# Minibinder variants against Peptidase E

A tryptophan near the C-terminus of Peptidase E, from Gammaproteobacteria, marks the site covered by this 71-residue minibinder. It lies on a strand among other hydrophobic side chains, with a target helix and several glutamates nearby.

Target sequence: MKLALVSDPNTEKGLAGIKYVLDAMGSSSKRIGYIASQPDSARDYYLPTQQMYSKLGDRLDCYLELEEGFNEASLKQLLDCDAIHLSGGDTYRFLKWLKYRDLLPVLHQYVTHGGALIGISAGAMIMTPSIDTAILCGDKNLVGLRDLSGLSLVPFHFVPHVSLVEKTSNMARELAAISADLLQVYFCGDNSSLVILDEDIVELGEPFPWVIN

Starting binder sequence: SISEELEEMTEAELRTFLSFVLQREYYKRYKRLGLLSGSFYDFSHANYPEVQALKSMTPEQIREALRKHLQ

Modelled complex:
Amino acid sequence: MKLALVSDPNTEKGLAGIKYVLDAMGSSSKRIGYIASQPDSARDYYLPTQQMYSKLGDRLDCYLELEEGFNEASLKQLLDCDAIHLSGGDTYRFLKWLKYRDLLPVLHQYVTHGGALIGISAGAMIMTPSIDTAILCGDKNLVGLRDLSGLSLVPFHFVPHVSLVEKTSNMARELAAISADLLQVYFCGDNSSLVILDEDIVELGEPFPWVIN
Amino acid sequence: SISEELEEMTEAELRTFLSFVLQREYYKRYKRLGLLSGSFYDFSHANYPEVQALKSMTPEQIREALRKHLQ
Repeated sequence: MKLALVSDPNTEKGLAGIKYVLDAMGSSSKRIGYIASQPDSARDYYLPTQQMYSKLGDRLDCYLELEEGFNEASLKQLLDCDAIHLSGGDTYRFLKWLKYRDLLPVLHQYVTHGGALIGISAGAMIMTPSIDTAILCGDKNLVGLRDLSGLSLVPFHFVPHVSLVEKTSNMARELAAISADLLQVYFCGDNSSLVILDEDIVELGEPFPWVIN
Repeated sequence: SISEELEEMTEAELRTFLSFVLQREYYKRYKRLGLLSGSFYDFSHANYPEVQALKSMTPEQIREALRKHLQ
């Protein structure tokens, strides 16, 4: 299993996590598929992401949009890639449409057969048991999603965009309000990331695991 | 002020807050000392006696501990 959980790919340690997981797949250039979290007709997120992978020597080559432009041919091409990039954005909306298209079992099988997943913010949270932690990032459930369960590829939940100084008491209040089903939460600032290689975790920067007691 | 926030927090919020502060401190210590296995099933920093003692603390004991750690 090869995963990268990234808060912000525009930081040194965010980008380093992406490079780390791709380097674990060998030295050859990688083909990367992209799943948009919502329609992006101007490609405002796709094009900068494509440039980022190009600077790593890799190719962002397949684009899948789940709402307006979904098609099976694009999905088949995406599943043939070495890795899949799960974009940032509205976490509830992204998970809703992944479930609507029945893609969670497909992505789980992709990982099981050796494909890597690279998740950015919302995309990283979706790799975990649920997106219950999305509220800590200020996300709101504006799409009426009831089942918040994610891919469950790891036993911990993920909180991106953590400020270490002034948000600690607010995070404690918000965590205390969330369901007791949260057993372990990884907090990740923007200049941090996690790489998962089977059951091993590689920490870049200063991510921090908190265990609910 | 932090003291004003601590007086307004519920018992559950206070326990969560002190748990967060203590586990972050002990995780940094364990990482510095090379005591982590590199498995995401490694919860050894949370099993530290001071973290476990939180379960028996009163809300006022938790506030006092938080005041000391946050100074």

All structures here are predicted, and each binding outcome is computed from them rather than measured.

The binder's second helix lies across that tryptophan, Trp210, and the nearby Phe208, while the loop after it pairs with the target backbone at Glu199 and Ile201. Throughout, residues numbered up to 71 belong to the binder and those above 150 to the target. Each design is made from the current lead and compared with it, beginning with the starting binder.

Design 1. Gln23Trp replaces a helix 2 glutamine that rests against target Phe208, Trp210 and Val211 and hydrogen-bonds to the Val211 backbone. When it comes to this substitution, predicted binding gets far worse. The tryptophan touches Trp210 and bonds to the Pro209 backbone instead, the binder shifts, and Ser19 loses its hydrogen bond to Trp210. The indole is probably too large for the space the glutamine occupies.

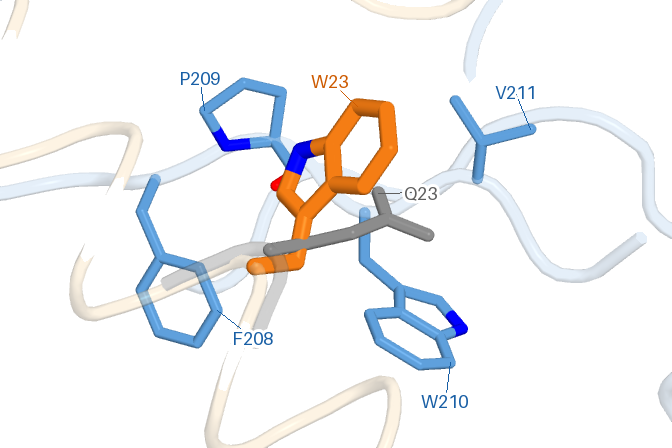
Gln23Trp beside target Phe208, Pro209, Trp210 and Val211, with the old side chain gray, the new one orange and target residues blue. In every panel, a dashed line is a polar contact in that particular model; some don't hold up in repeat predictions, and the text doesn't count them.

Design 2. Ser19Phe changes the helix 2 serine that hydrogen-bonds to target Trp210. This variant, set against the current lead, is a weaker predicted binder. The phenylalanine lies against Asn213 instead, and farther away the backbone bond between Gly38 and Ile201 disappears. Trading a small hydroxyl for a ring appears to cost a polar contact and disturb the binder's seating.

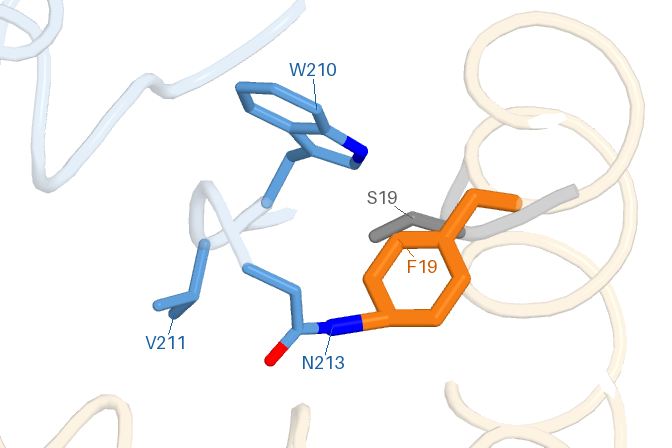
Ser19Phe with target Trp210, Val211 and Asn213.

Design 3. Phe40Ile/Phe43Thr removes two aromatic rings. In the loop, Phe40 touches target Pro155, Phe156, Ile196, Glu199 and Ile201, while Phe43 in helix 3 touches Gln184 and Val211. With this pair, the modelled association seems to improve, and the design becomes the current lead. Ile40 keeps the same partners and the backbone bond to Glu199, whereas Thr43 keeps only Val211. Smaller side chains may settle more easily here, though neither substitution can be credited alone.

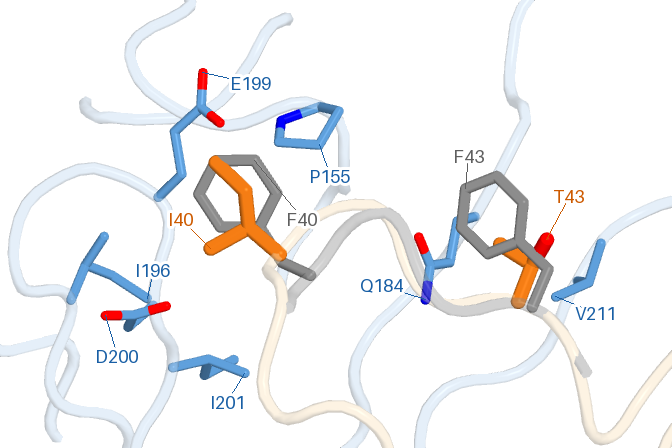
Phe40Ile/Phe43Thr with target Pro155, Gln184, Ile196, Glu199, Ile201 and Val211.

Design 4. Arg24Phe/Tyr27Lys alters helix 2, where Arg24 lies against target Leu164 and Phe208, and Tyr27 covers Phe208 and Pro209 while hydrogen-bonding to Glu203. The predicted interface is likely far worse than that of the current lead. Phe24 keeps the arginine's partners and adds Lys167. Lys27 forms a salt bridge with Glu203 and bonds to the Pro207 backbone, but it leaves Phe208, and Lys31 loses its own bridge to Glu203. The new charge pair may merely replace an old one at the cost of a ring, although position 24 could share the blame.

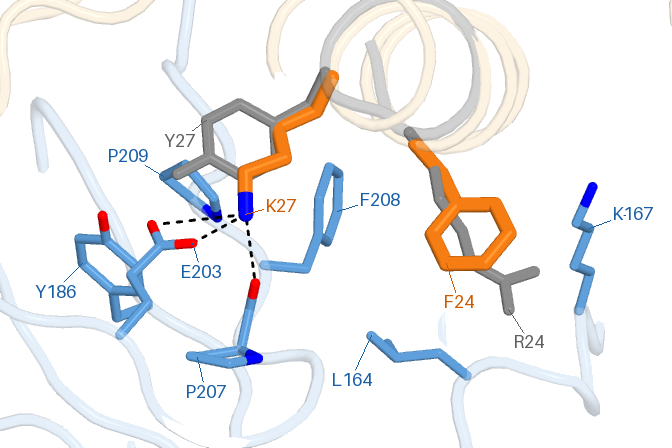
Arg24Phe/Tyr27Lys with target Leu164, Lys167, Glu203, Phe208 and Pro209.

Design 5. Glu5Asp shortens a helix 1 side chain that hydrogen-bonds to target Ser169. In this case, predicted binding stays about where it was, and the lead is unchanged. The aspartate keeps that bond and adds a salt bridge with Arg173. Such a bridge may be worth little where water competes for both charges.

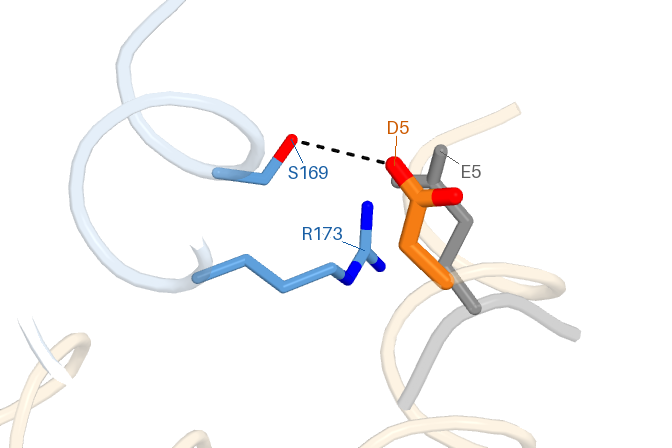
Glu5Asp with target Ser169 and Arg173.

Design 6. Phe17Gln/Gln23Ser changes two helix 2 residues: Phe17 sits on target Thr168, Ser169 and Ala172, and Gln23 reaches Phe208, Trp210 and the Val211 backbone. Set against the current lead, the variant is predicted to bind more weakly. Gln17 retains only Ala172, and Ser23 just grazes Trp210, with no bond to Val211. Serine is probably too short to do the glutamine's work, though reduced packing at position 17 may contribute.

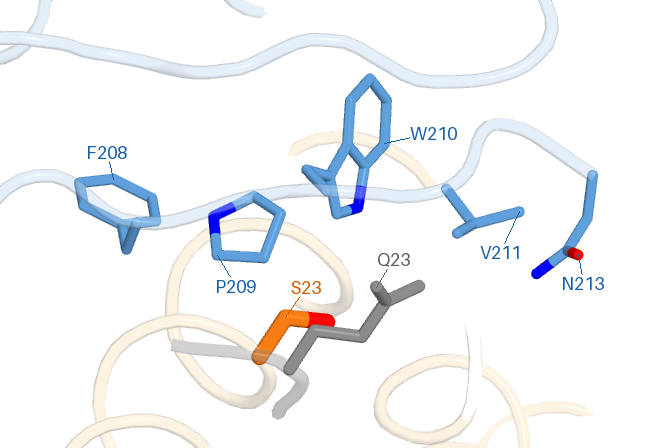
Gln23Ser with target Phe208, Trp210 and Val211.

Design 7. Tyr27Ser takes away the helix 2 ring that covers target Phe208 and Pro209 and offers its hydroxyl to Glu203. With this substitution, the computed association seems to deteriorate. The serine touches only Pro209, and nearby Phe20 and Gln23 lose some packing as well. Tyrosine likely suits this spot because it both covers a hydrophobic surface and reaches the carboxylate beyond.

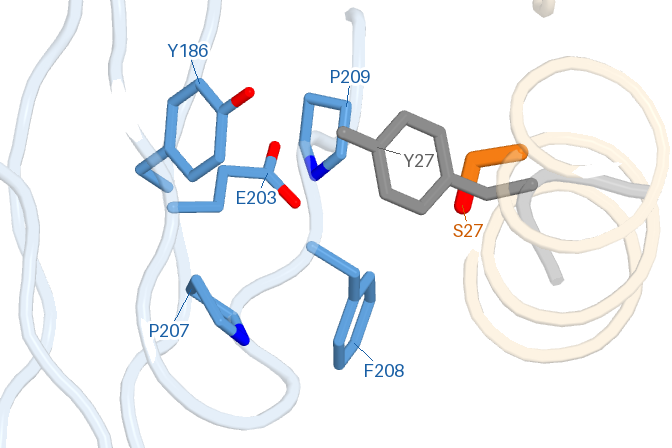
Tyr27Ser with target Tyr186, Glu203, Phe208 and Pro209.

Design 8. Phe20Ile falls in the middle of helix 2, where the ring meets target Leu164, Thr168, Met171, Phe187, Phe208 and Trp210. The modelled interface is likely better than that of the current lead, and the substitution is carried forward. Ile20 keeps the aromatic partners Phe187, Phe208 and Trp210 while giving up the others. A compact branched side chain may fit this cluster with less strain, so that touching more residues is not necessarily an advantage.

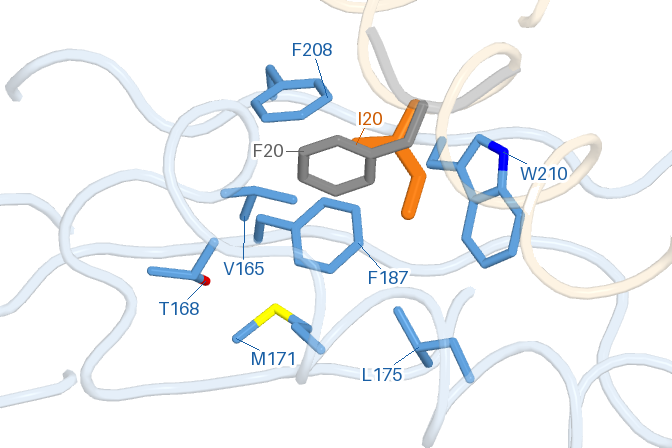
Phe20Ile with target Thr168, Met171, Phe187, Phe208 and Trp210.

Design 9. Ser19Tyr/Arg24Trp puts two large rings on helix 2. In the current lead, Ser19 hydrogen-bonds to target Trp210, while Arg24 touches Phe208 and forms a salt bridge with Glu166. When it comes to this pair, expected binding gets much worse. Tyr19 bonds to Asn213 instead, Trp24 meets Val165 and Phe208 without the salt bridge, and Ile20 comes away from Phe208. The added bulk plausibly disrupts the central packing, though the two effects cannot be separated.

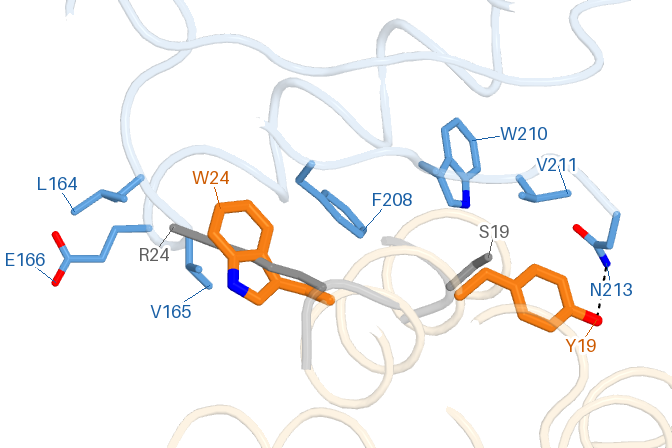
Ser19Tyr/Arg24Trp with target Val165, Glu166, Phe208, Trp210 and Asn213.

Design 10. Leu70Tyr changes a helix 5 residue that only brushes target Glu166. The variant, set against the current lead, is a roughly equivalent binder in the prediction and is not kept. The tyrosine makes similarly faint contact with Thr168, so the position is probably too peripheral to matter much.

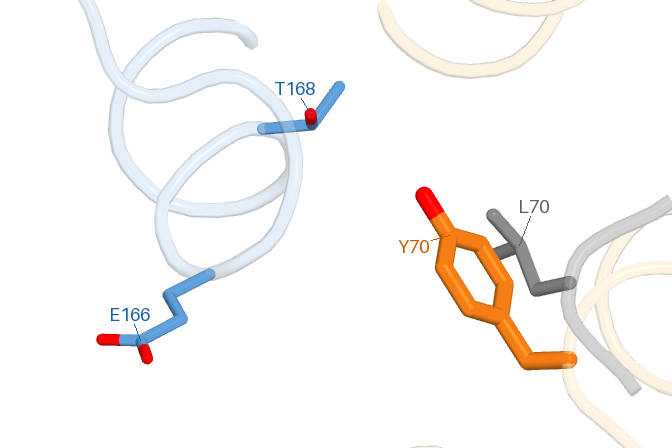
Leu70Tyr with target Glu166 and Thr168.

Design 11. Phe17Arg puts a charge on helix 2 in place of a ring that touches target Glu166, Thr168, Ser169 and Ala172. With it, the predicted association seems to hold, and the lead stands. The arginine keeps the last three partners and hydrogen-bonds to the Lys167 backbone. Its long aliphatic stem apparently stands in for the ring.

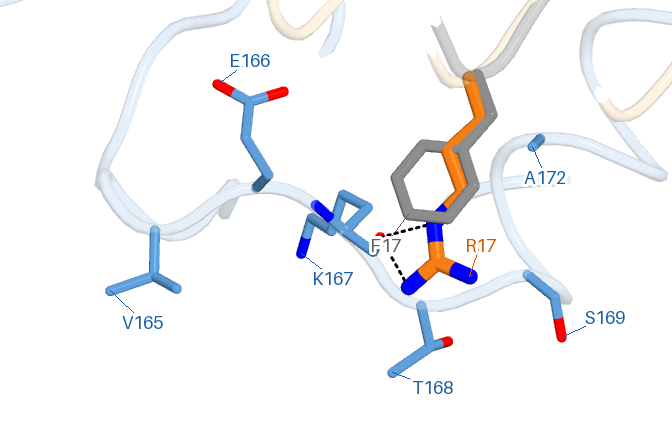
Phe17Arg with target Lys167, Thr168, Ser169 and Ala172.

Design 12. Ser39Arg lengthens a loop residue that has only glancing contact with target Glu199 and Ile201. The computed interface is likely on a par with that of the current lead, which stays in place. Arg39 gains a salt bridge with Glu199, but the cost of ordering and desolvating a flexible side chain may cancel the benefit.

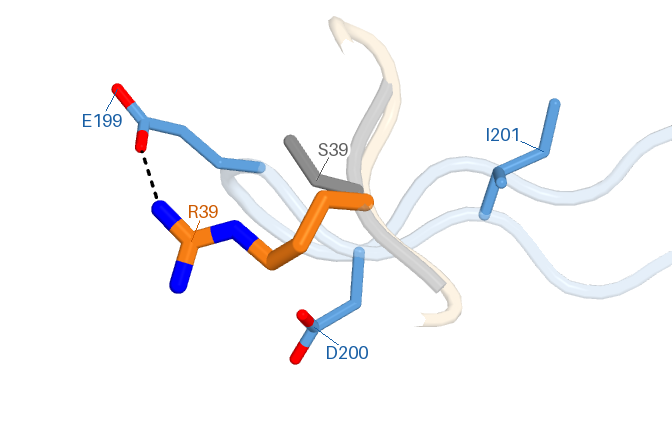
Ser39Arg with target Glu199, Asp200 and Ile201.

Design 13. Ile40Leu/Tyr41Trp alters adjacent loop residues. Both touch target Pro155 and Glu199, and Ile40 also reaches Ile196 and Ile201. For this pair, modelled binding stays about where it was, and neither substitution is kept. Leu40 loses Ile196 and Trp41 loses Glu199, but the backbone bond from position 40 survives. That bond and the remaining hydrophobic cover seem to be enough.

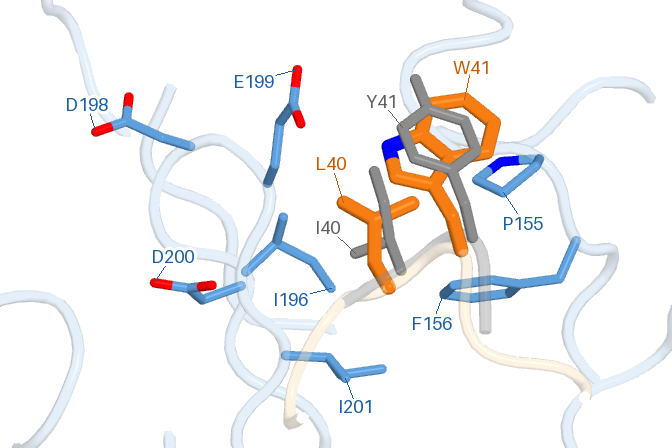
Ile40Leu/Tyr41Trp with target Pro155, Ile196, Glu199 and Ile201.

Design 14. Ile40His places a polar ring where the loop isoleucine sits among target Pro155, Ile196, Glu199 and Ile201. Compared with the current lead, this variant is expected to be a weaker binder. The histidine preserves the backbone pairing and adds a hydrogen bond to the Asp198 backbone, yet it loses Pro155. This patch probably prefers a nonpolar occupant, with the extra bond failing to repay the burial of an imidazole.

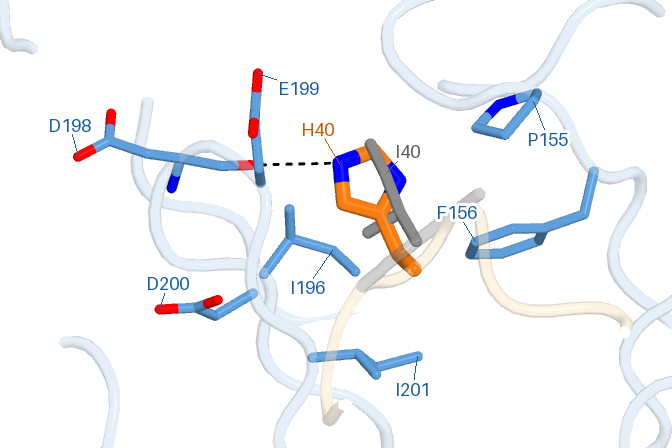
Ile40His with target Pro155, Ile196, Asp198, Glu199 and Ile201.

Design 15. Phe17Leu puts a smaller hydrophobic residue at the helix 2 position facing target Glu166, Thr168, Ser169 and Ala172. With leucine, the computed association appears to hold, so the lead is retained. Only the Glu166 contact goes. Taken with the arginine variant, this suggests that covering Thr168, Ser169 and Ala172 does not require an aromatic ring.

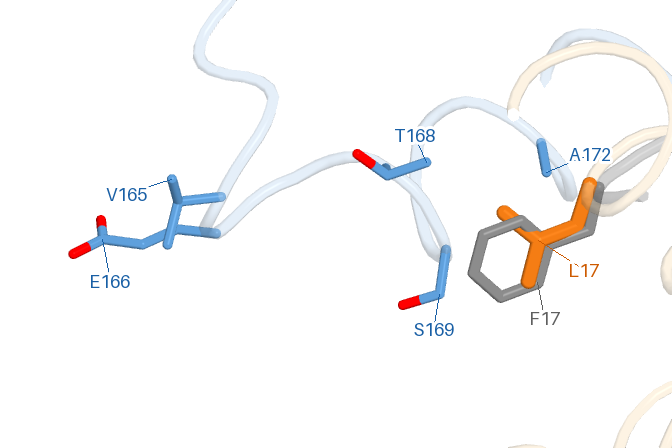
Phe17Leu with target Glu166, Thr168, Ser169 and Ala172.

Design 16. Tyr48Asp changes a residue in the loop after helix 3 that has no consistent contact with the target. The predicted interface is likely better than that of the current lead, and this design takes its place. The aspartate makes no lasting target contact either, and the only gain elsewhere is Arg24 touching Leu164. The contacts do not readily explain the result.

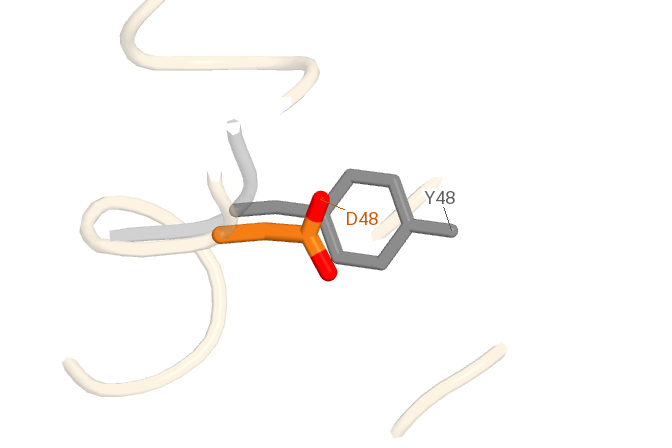
Tyr48Asp, with no target residue near enough to be drawn.

Design 17. Glu13Ala trims a helix 2 glutamate that lies against target Arg173 and forms a salt bridge with it. Here, predicted binding stays about where it was, and the lead keeps its glutamate. The alanine still touches Arg173 without the bridge, while Thr16, Ile20 and Arg24 shed some packing. As at position 5, pairing a charge with Arg173 seems to add little.

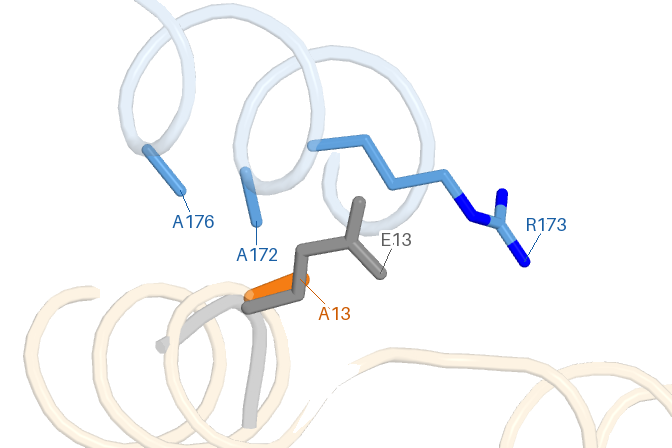
Glu13Ala with target Ala172, Arg173 and Ala176.

The best overall is design 16, which carries Phe20Ile/Phe40Ile/Phe43Thr/Tyr48Asp. Its interface is modelled with confidence, and it is predicted to bind far better than the starting binder.

Final binder sequence: SISEELEEMTEAELRTFLSIVLQREYYKRYKRLGLLSGSIYDTSHANDPEVQALKSMTPEQIREALRKHLQ

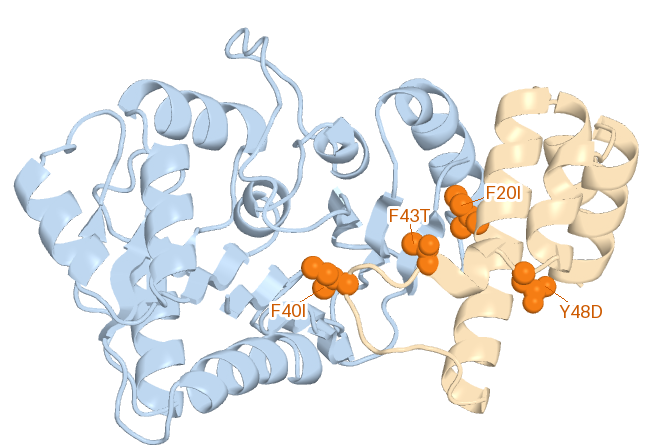
The whole final complex, with the target pale blue, the binder pale orange and the side chains that differ from the start as orange spheres.

Against this target, the predictions favor a helix fitted closely to the aromatic surface of Phe187, Phe208 and Trp210. Binder position 20 does better with a compact isoleucine than with phenylalanine. Around it, the preferred side chains combine packing with a well-placed hydrogen bond: Ser19 to Trp210, Gln23 to the Val211 backbone, and Tyr27 to Glu203 and Tyr186. Arginine is the safer choice at 24, although its aromatic replacements appear only alongside other substitutions.

The second anchor is the loop, where Gly38 and position 40 pair with the target backbone. The models favor an aliphatic residue at 40, against Pro155 and Ile201, and the best design combines it with threonine at 43. They also favor aspartate at 48, for reasons that remain unclear. Position 17 is more permissive, accepting phenylalanine, leucine or arginine.

The predictions argue against large rings at 19 and 23, serine at 27 and probably at 23, and histidine at 40. Salt bridges from positions 5, 13 and 39 make little difference to computed binding, so they are a lower priority than the fit of the central helix and the loop.